# Mutating an antibody Fv against a UPF0033 domain-containing protein

Target, a UPF0033 domain-containing protein: MTKYSLDVTGEICPYPLMLTKQKMGTLTTGDQLVVMVDYAKSVEDIPRWAKEEGHSVVAISEVGGTQWEIVLEKV

Starting Fv: VH: EVKLVESGGGLVQPGGSLKLSCAASGITLKNNQMSWVRQTPEKRLEWVAYIPKHSTFTYYPDTVKGRFTISRDNAKNSLYLQMSSLRSEDTAMYYCARFYLKKYSSDDKDVWGAGTTVTVSS VL: DIQMTQSPSSLSASLGGKVTITCKASQDIENYLAWYQHKPGKGPRLLIQYASTLEPDIPSRFTGSGSGRDYSFSISNLEPEDIAIYYCLQFDDELTFGGGTQLEIK

Here is the predicted structure of the unmutated complex.
């Protein structure tokens, strides 16, 4: 199990979700991805997509007021 | 004034390669997301490459994945599209662009070049 | 991925008239839709984003509306400079353009 990160701060729709999909596609079962976002729609879109694909949403944390970290686990 | 100028288009045979360039002025490409979009002879617009602000990952639709590579040179303030294994369906006018699509209008603007033509034929 | 169906593919109208172009998405795109104008020898020009938000410097005779899967774009008081190809673009998931509409003025 390896933990990766993806910084999509400064990106707006559709790029945070699109880049998350691409990065998750490179991971193997049990790997984790920490997605850093500062676009509020991503906090809804990324977890929704991950659940629809059967992945786990491990955590969503607010960081510094206007930024979030979304931890996904490839299943 | 923000300006994008594409160059490097031309006539090439199927299976060939071509490198397009996009010179930027009035905008610094450092830390900007950039795209390449093409218009086919049938007048369809197709997005073909994306490079994010931080340049860690590039993205391509399946139609060109593995054949096209987007890159940038921040020192030269230039964007590139390396195309290989070209097919007749890659014939198009190629534009470099910075999409800035938002829920609200802003001072940051959508910017496109005037395009460069690529023709792939025997 | 999301498909965009744009209608009509071409249309012809009189100066001072009004035209309407539609785009239908294969799924709800939550108003993440833009309208572009494209003239030969120039890059595409953004007119409207988020379905109905007019860009600065774009005349108010251009309007956009719609929601969900169904979106419309209208030009009133048609002028000769409006001769162009018009495209919708969805930006909810990836970037997908509609097939385009060639506007002629007779």
């Amino acid at each position: 199990m390896t933990k990766y990160s993806l910084d999509v701060t400064g990106e707006i729709c559709p790029y945070p979700l699109m880049l998350t999909k691409q990065k998750m596609g490179t991971l193997t079962t049990g790997d984790q991805l920490v997605v850093m976002v500062d676009y509020a729609k991503s906090v809804e879109d990324i977890p929704r997509w991950a659940k629809e694909e059967g992945h786990s949403v491990v955590a969503i944390s607010e960081v510094g007021g206007t930024q979030w970290e979304i931890v996904l686990e490839k299943v | 004034e923000v300006k994008l100028v594409e160059s490097g288009g031309g006539l090439v045979q199927p299976g060939g390669s071509l490198k397009l360039s996009c010179a930027a002025s009035g905008i610094t490409l450092k830390n900007n997301q950039m795209s390449w979009v093409r218009q086919t002879p049938e007048k369809r617009l197709e997005w073909v490459a994306y490079i994010p602000k931080h340049s860690t990952f590039t993205y391509y639709p399946d139609t060109v994945k593995g054949r096209f590579t987007i890159s940038r040179d921040n020192a030269k303030n230039s964007l590139y599209l390396q195309m290989s294994s070209l097919r007749s369906e890659d014939t198009a006018m190629y534009y470099c662009a910075r999409f800035y699509l938002k829920k609200y209008s802003s001072d940051d603007k959508d910017v496109w070049g005037a395009g460069t033509t690529v023709t792939v034929s025997s | 991925d999301i498909q965009m169906t744009q209608s009509p593919s071409s249309l012809s109208a009189s100066l001072g008239g009004k035209v309407t172009i539609t785009c239908k998405a294969s799924q709800d795109i939550e108003n993440y839709l833009a309208w572009y104008q494209h003239k030969p020898g120039k890059g595409p020009r953004l007119l409207i984003q988020y379905a109905s938000t007019l860009e600065p410097d774009i005349p108010s005779r251009f309007t956009g509306s719609g929601s969900g899967r169904d979106y419309s774009f209208s030009i009133s008081n048609l002028e000769p400079e409006d001769i162009a190809i018009y495209y919708c673009l969805q930006f909810d998931d990836e970037l997908t353009f509609g097939g385009g509409t060639q506007l002629e003025i007779k």

The target site combines loop residues T9 to P14, D38 and Y39 with helical residues Y15, M18, L19, Q22, A40, K41, D45 and R48. Binder residues are marked VH or VL and numbered sequentially along each chain.

All structures and binding outcomes here are computed predictions, with nothing measured in an assay. Each candidate is compared with the template, the best design so far. This is initially the starting Fv, which the model cannot place confidently on the target.

## VH Y to R at position 50, K to F at position 53, F to D at position 57

Q: Are these mutations predicted to enhance affinity, reduce it or leave it unchanged?

A: Reduce it. They rearrange charges and rings in CDR-H2, but without a reliable pose, no contact explains the decline.

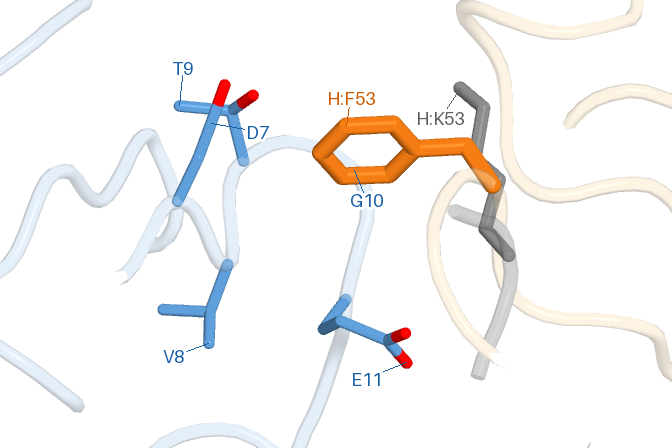
VH K to F at position 53 near target D7 to E11, with the old side chain gray, the new orange and target residues blue. Throughout, dashed lines are the polar contacts of just the one model drawn; a bond that most other predictions lack is treated as absent in the text.

## VH L to A at position 101; VL Y to A at position 32, F to E at position 91

Q: Would ordering this candidate give me a better binder?

A: No, a worse one is predicted. Three CDRs each lose a bulky side chain, and the pose stays uncertain.

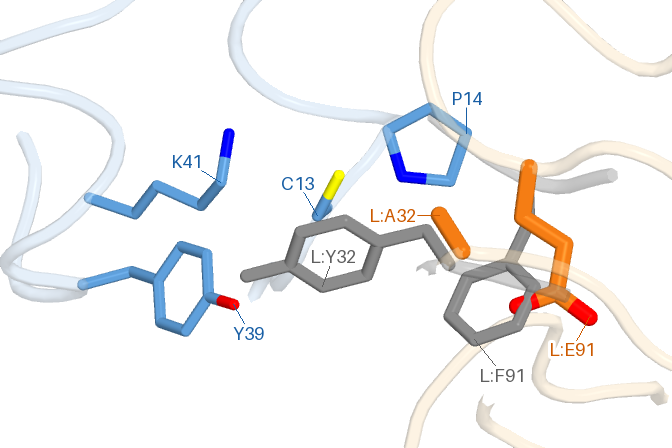
The mutations at VL 91 and 32, with target C13, P14, Y39 and K41.

## VH S to P at position 35, F to Y at position 99; VL E to D at position 30, Y to L at position 32

Q: Are these mutations harmful or helpful to the complex?

A: Neither, the model suggests. These changes to CDR-H1, H3 and L1 leave the Fv's placement unresolved.

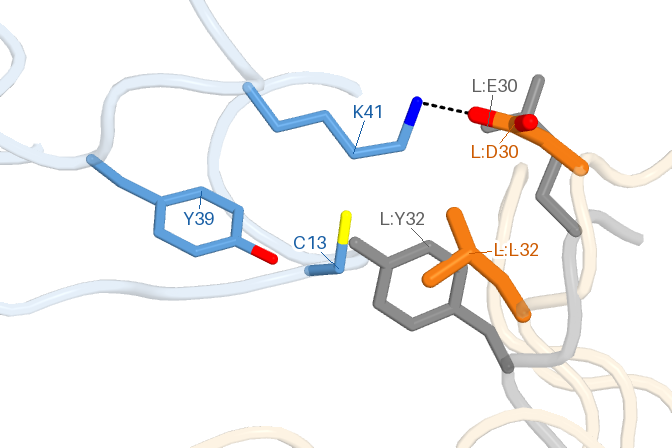
The mutations at VL 32 and 30, with target C13, Y39 and K41.

## VH T to E at position 58

Q: How would you categorise this mutation?

A: Affinity-neutral, by prediction. The extra negative charge in CDR-H2 brings no dependable pose.

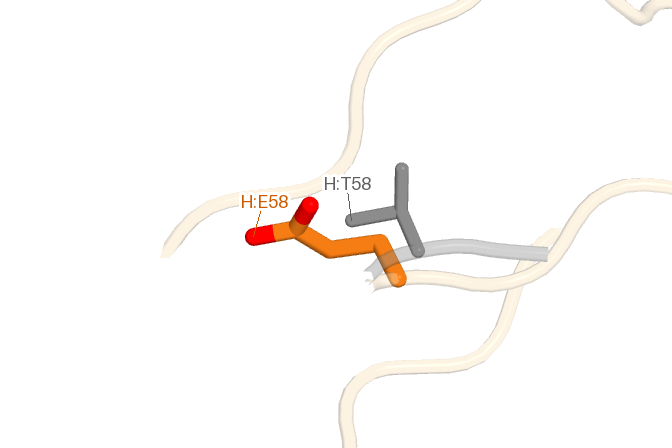
VH T to E at position 58, with no target residue close enough to draw.

## VH F to W at position 99; VL E to Q at position 30, Y to D at position 32

Q: Would this candidate be a better binder to order?

A: No, a comparable one is expected. Enlarging a CDR-H3 ring and moving an acid along CDR-L1 leave the pose unsettled, so the starting Fv remains the template.

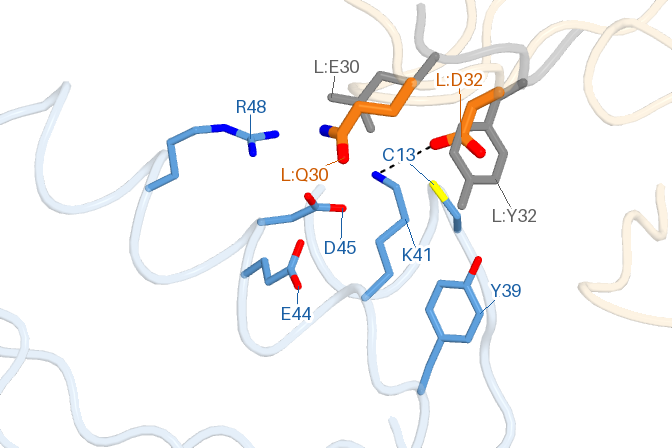
The mutations at VL 32 and 30, with target C13, Y39, K41, D45 and R48.

## VH P to V at position 52, K to R at position 53; VL F to H at position 91

Q: Do these mutations harm or help the complex?

A: They help, in the model, and all three enter the template. A defined pose appears. In CDR-H2, VH V52 rests against target E11 and L19, while VH R53 hydrogen-bonds to T9 and, through its own backbone, to E11. In CDR-L3, VL H91 hydrogen-bonds to the target's C13 backbone, which phenylalanine's ring cannot do. Exposed loop backbone plausibly suits such donors, though no single mutation can be credited.

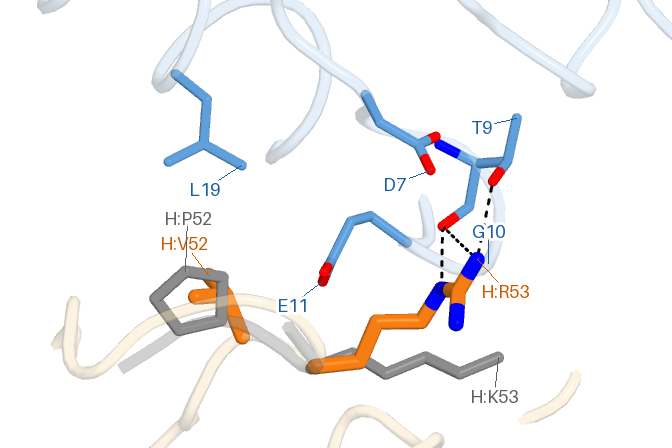
The mutations at VH 53 and 52, with target D7, T9, G10, E11 and L19.

## VH F to V at position 99; VL Y to Q at position 32, D to G at position 93

Q: Is this set affinity-enhancing, affinity-reducing or affinity-neutral?

A: Predicted to be affinity-enhancing, and it is carried forward. VL Q32 keeps tyrosine's packing against target C13, Y39 and K41, and its amide adds a hydrogen bond to Y39. VH V99 still meets target I12, and VL 93 only grazes P14, before and after. The new bond may contribute, although VH L101 loses its backbone bond to Y39.

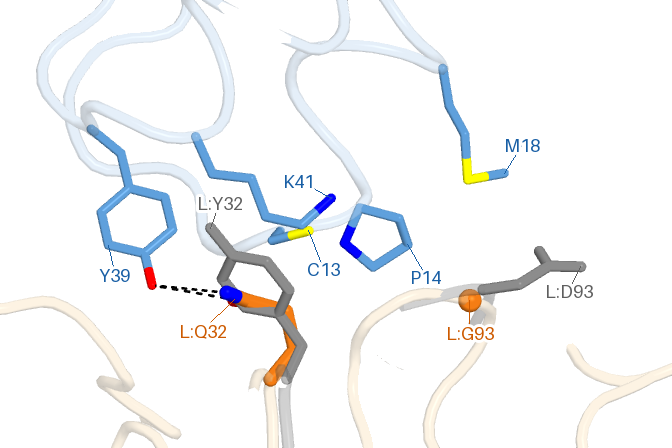
The mutations at VL 32 and 93, with target C13, P14, Y39 and K41.

## VL Y to R at position 50

Q: Would ordering this mutant improve on my current binder?

A: Yes, a better binder is predicted, and it becomes the template. This CDR-L2 tyrosine only brushes target Y39, and arginine makes no lasting contact, so the contacts leave the gain unexplained.

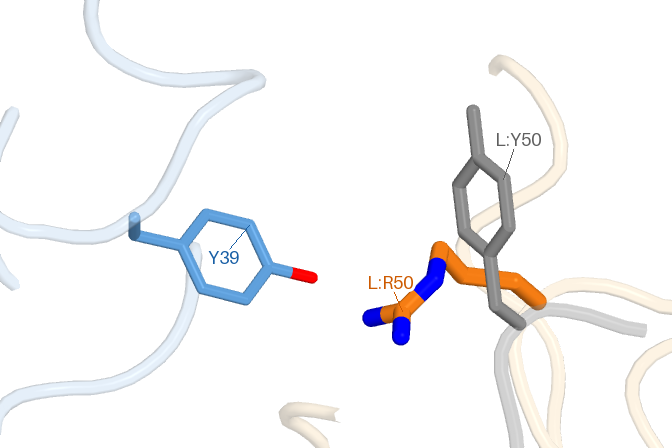
VL Y to R at position 50, with target Y39.

## VH R to K at position 53, D to S at position 108; VL R to Y at position 50, G to S at position 93

Q: Is this combination harmful or helpful?

A: Harmful, by prediction. VH K53 preserves arginine's salt bridge to target D7 and bonds to T9 and E11, though VH H54 loses its bond to D7. The other positions make little or no contact. Undoing the favorable mutation at VL 50 is a plausible cause.

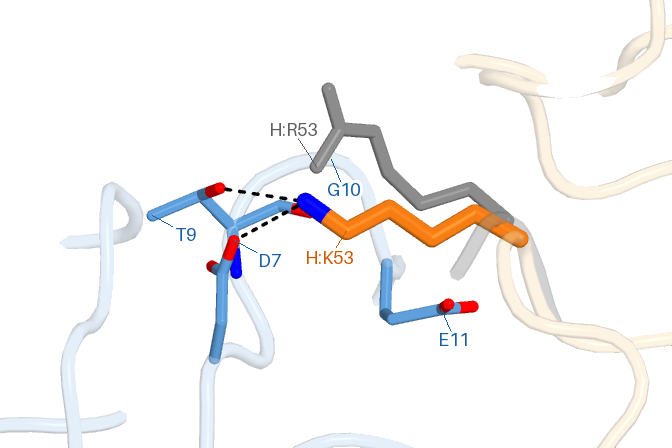
VH R to K at position 53, with target D7, T9, G10 and E11.

## VH R to M at position 53; VL R to K at position 50, D to H at position 92

Q: Which affinity category fits these mutations?

A: Neutral, as modelled. VH M53 gives up the links to target D7 and T9, keeping only its backbone bond to E11. VL H92 loses a salt bridge to target K41 but also removes an acid near D45, and VL K50 makes no steady contact. New hydrogen bonds from VH H54 to T9 may compensate.

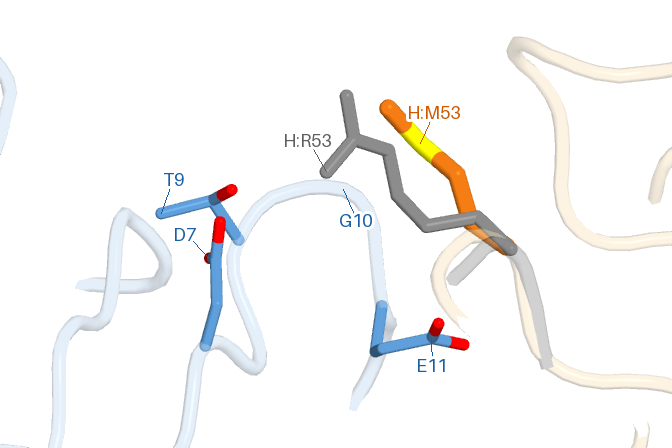
VH R to M at position 53, with target D7, T9, G10 and E11.

## VH F to E at position 57

Q: Would I get a better binder by ordering this?

A: No, a worse one is expected. The CDR-H2 phenylalanine lies against target L19, which glutamate barely reaches. Neighboring VH Y59 also loses its packing and hydrogen bond with target Q22. In this template, the lost helix contacts seem to outweigh new ones elsewhere.

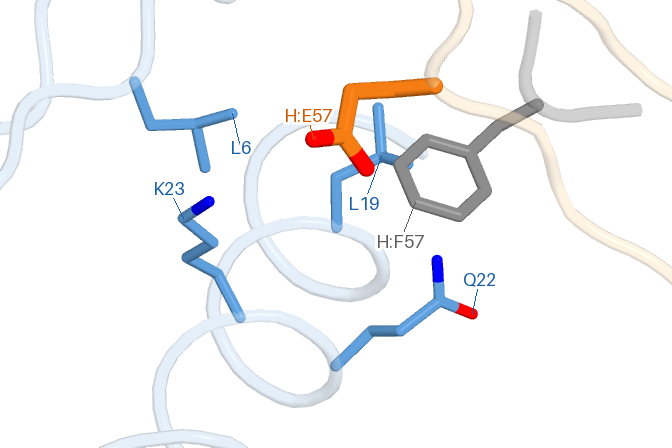
VH F to E at position 57, with target L6, L19, Q22 and K23.

## VH F to L at position 57, Y to Q at position 59; VL E to Q at position 30, H to I at position 91

Q: Does this set hurt or help the complex?

A: It is predicted to hurt greatly. VH L57 still meets target L19, but VH Q59 loses Q22. Uncharged VL Q30 forfeits salt bridges to target K41 and R48, and VL I91 cannot make histidine's bond to the C13 backbone. These losses probably add up.

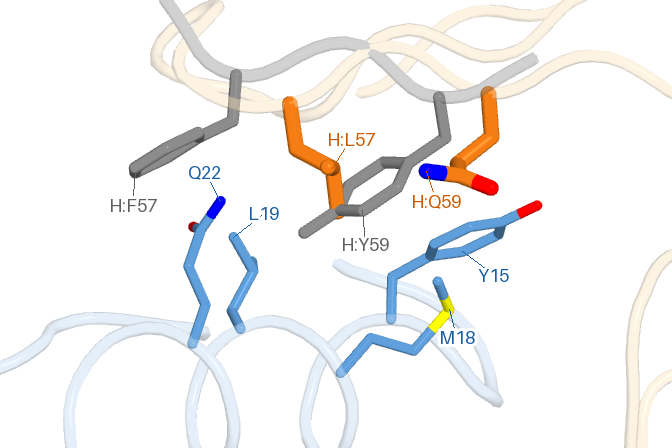
The mutations at VH 59 and 57, with target Y15, M18, L19 and Q22.

## VH Y to P at position 59, L to A at position 101, K to N at position 102

Q: Do these mutations raise, lower or preserve predicted affinity?

A: They roughly preserve it. VH P59 retains only target Y15, but VH F57 now covers Y15 and M18, perhaps compensating. In CDR-H3, VH 101 stays marginal, and VH N102 loses the salt bridge to target D38 while still packing against I12 and Y39.

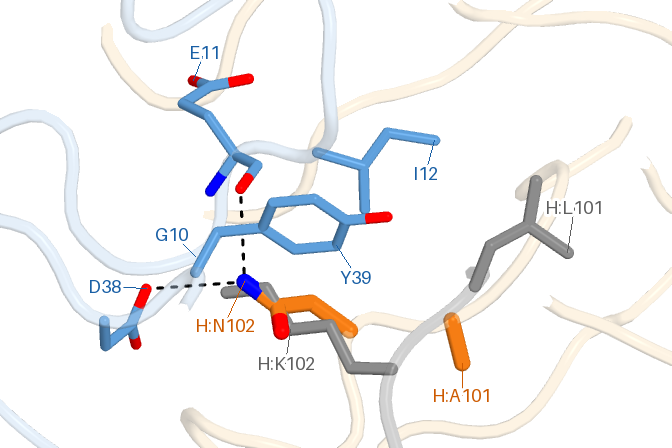
The mutations at VH 102 and 101, with target I12, D38 and Y39.

## VH V to A at position 52, R to K at position 53; VL Q to Y at position 32

Q: Would ordering this give me a stronger binder?

A: No, an equivalent one is predicted. VH A52 keeps target L19 but loses E11, VH K53 retains arginine's polar links, and VL Y32 drops the hydrogen bond to Y39. Extra packing by VH F57 on target Y15 and M18 may offset the losses.

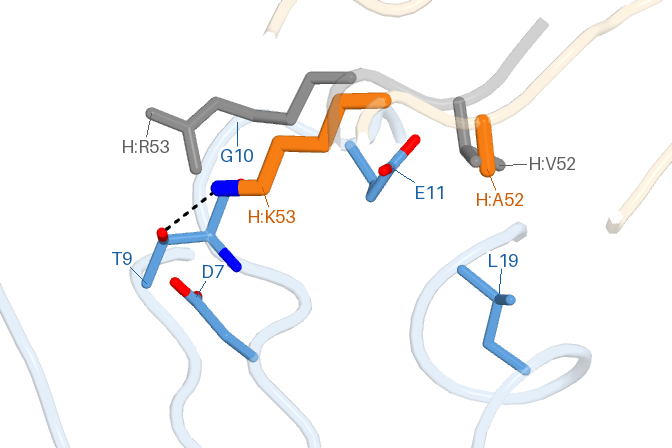
The mutations at VH 53 and 52, with target D7, T9, E11 and L19.

## VH L to V at position 29, F to E at position 57, Y to F at position 59; VL R to H at position 50

Q: Are these mutations helpful or harmful?

A: Helpful, by prediction, and all four join the template. VH F59 loses the hydroxyl bond to target Q22 but packs across Y15, M18, L19 and Q22. VL H50 gains a hydrogen bond to target Y39, while VH 29 stays off the interface. VH E57, unfavorable alone, now rests on L19, so its effect seems to depend on the accompanying mutations.

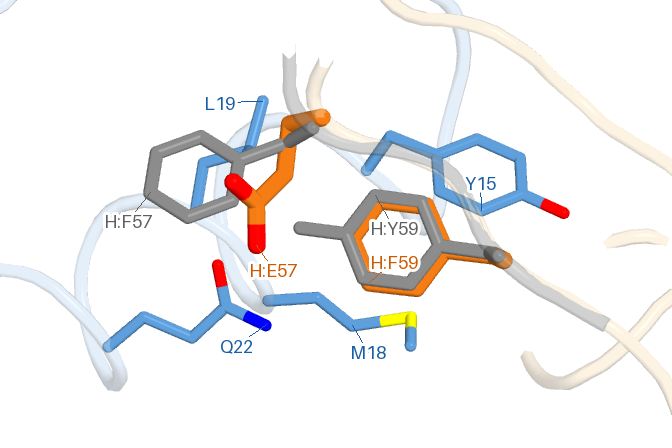
The mutations at VH 59 and 57, with target Y15, M18, L19 and Q22.

## VH L to F at position 101; VL H to F at position 50, H to S at position 91

Q: How would you categorise this set?

A: Affinity-reducing, in the model. VL F50 packs against target Y39 without hydrogen-bonding, and the short VL S91 loses both the bond and the packing at C13. VH F101 merely brushes I12. Losing the two histidine bonds is a likely cause.

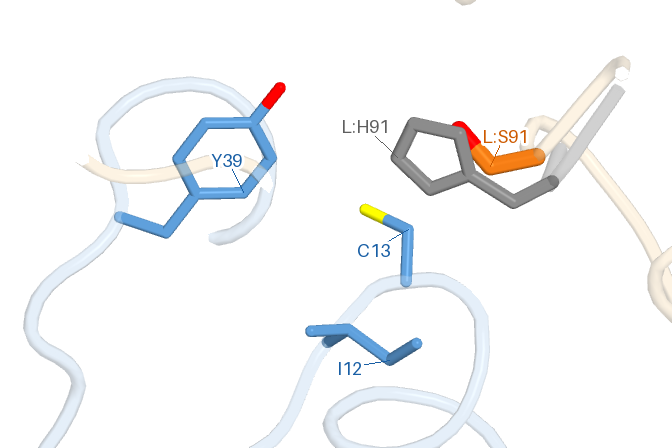
VL H to S at position 91, with target I12, C13 and Y39.

## VH Y to W at position 50, Y to L at position 100, L to P at position 101, Y to D at position 104

Q: Would ordering this candidate get me a better binder?

A: No, a worse one is predicted. VH W50 covers more of the target helix but loses tyrosine's hydrogen bond to E11, and VH R53 loses bonds to T9 and E11. VH 100 and 101 remain peripheral, while VH D104 puts an acid near target D38. Weaker loop anchoring and charge repulsion may both count.

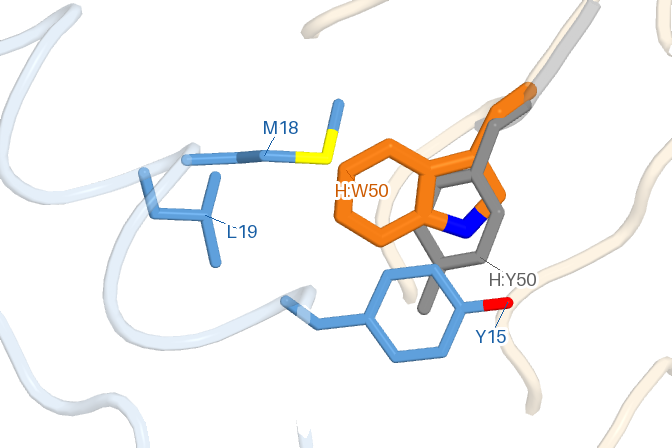
VH Y to W at position 50, with target Y15, M18 and L19 and the old binder laid onto the new pose.

## What this target wants

The best design is the template containing VH F59 and VL H50. Its predicted binding is far better than the start's, with moderate confidence in the interface.

Final Fv: VH: EVKLVESGGGLVQPGGSLKLSCAASGITVKNNQMSWVRQTPEKRLEWVAYIVRHSTETFYPDTVKGRFTISRDNAKNSLYLQMSSLRSEDTAMYYCARVYLKKYSSDDKDVWGAGTTVTVSS VL: DIQMTQSPSSLSASLGGKVTITCKASQDIENQLAWYQHKPGKGPRLLIQHASTLEPDIPSRFTGSGSGRDYSFSISNLEPEDIAIYYCLQHDGELTFGGGTQLEIK

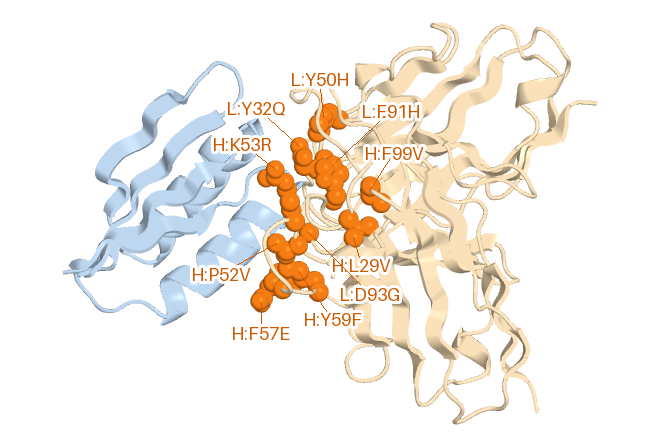
The final complex, target pale blue and binder pale orange, with side chains that differ from the start as orange spheres.

The predictions favor hydrogen bonds to the target's loops: VH Y50 to E11, VH R53 to T9 and E11, VL H91 to the C13 backbone, and VL Q32 and H50 to Y39. On the helix carrying Y15, M18 and L19, they favor hydrophobic cover from VH V52, VH F59 and VL L95. Charges pair up at the edges, with VL E30 facing target K41 and R48, and VH K102 facing D38.

Candidates altering VH 52, 53, 59 or 102, or VL 32 or 92, can hold level, so those side chains appear negotiable. The predictions discourage replacing VL H91 or VH Y50, neutralising VL E30, placing an acid near target D38, and introducing VH E57 alone. Apart from the last, these warnings rest on mutations made in groups.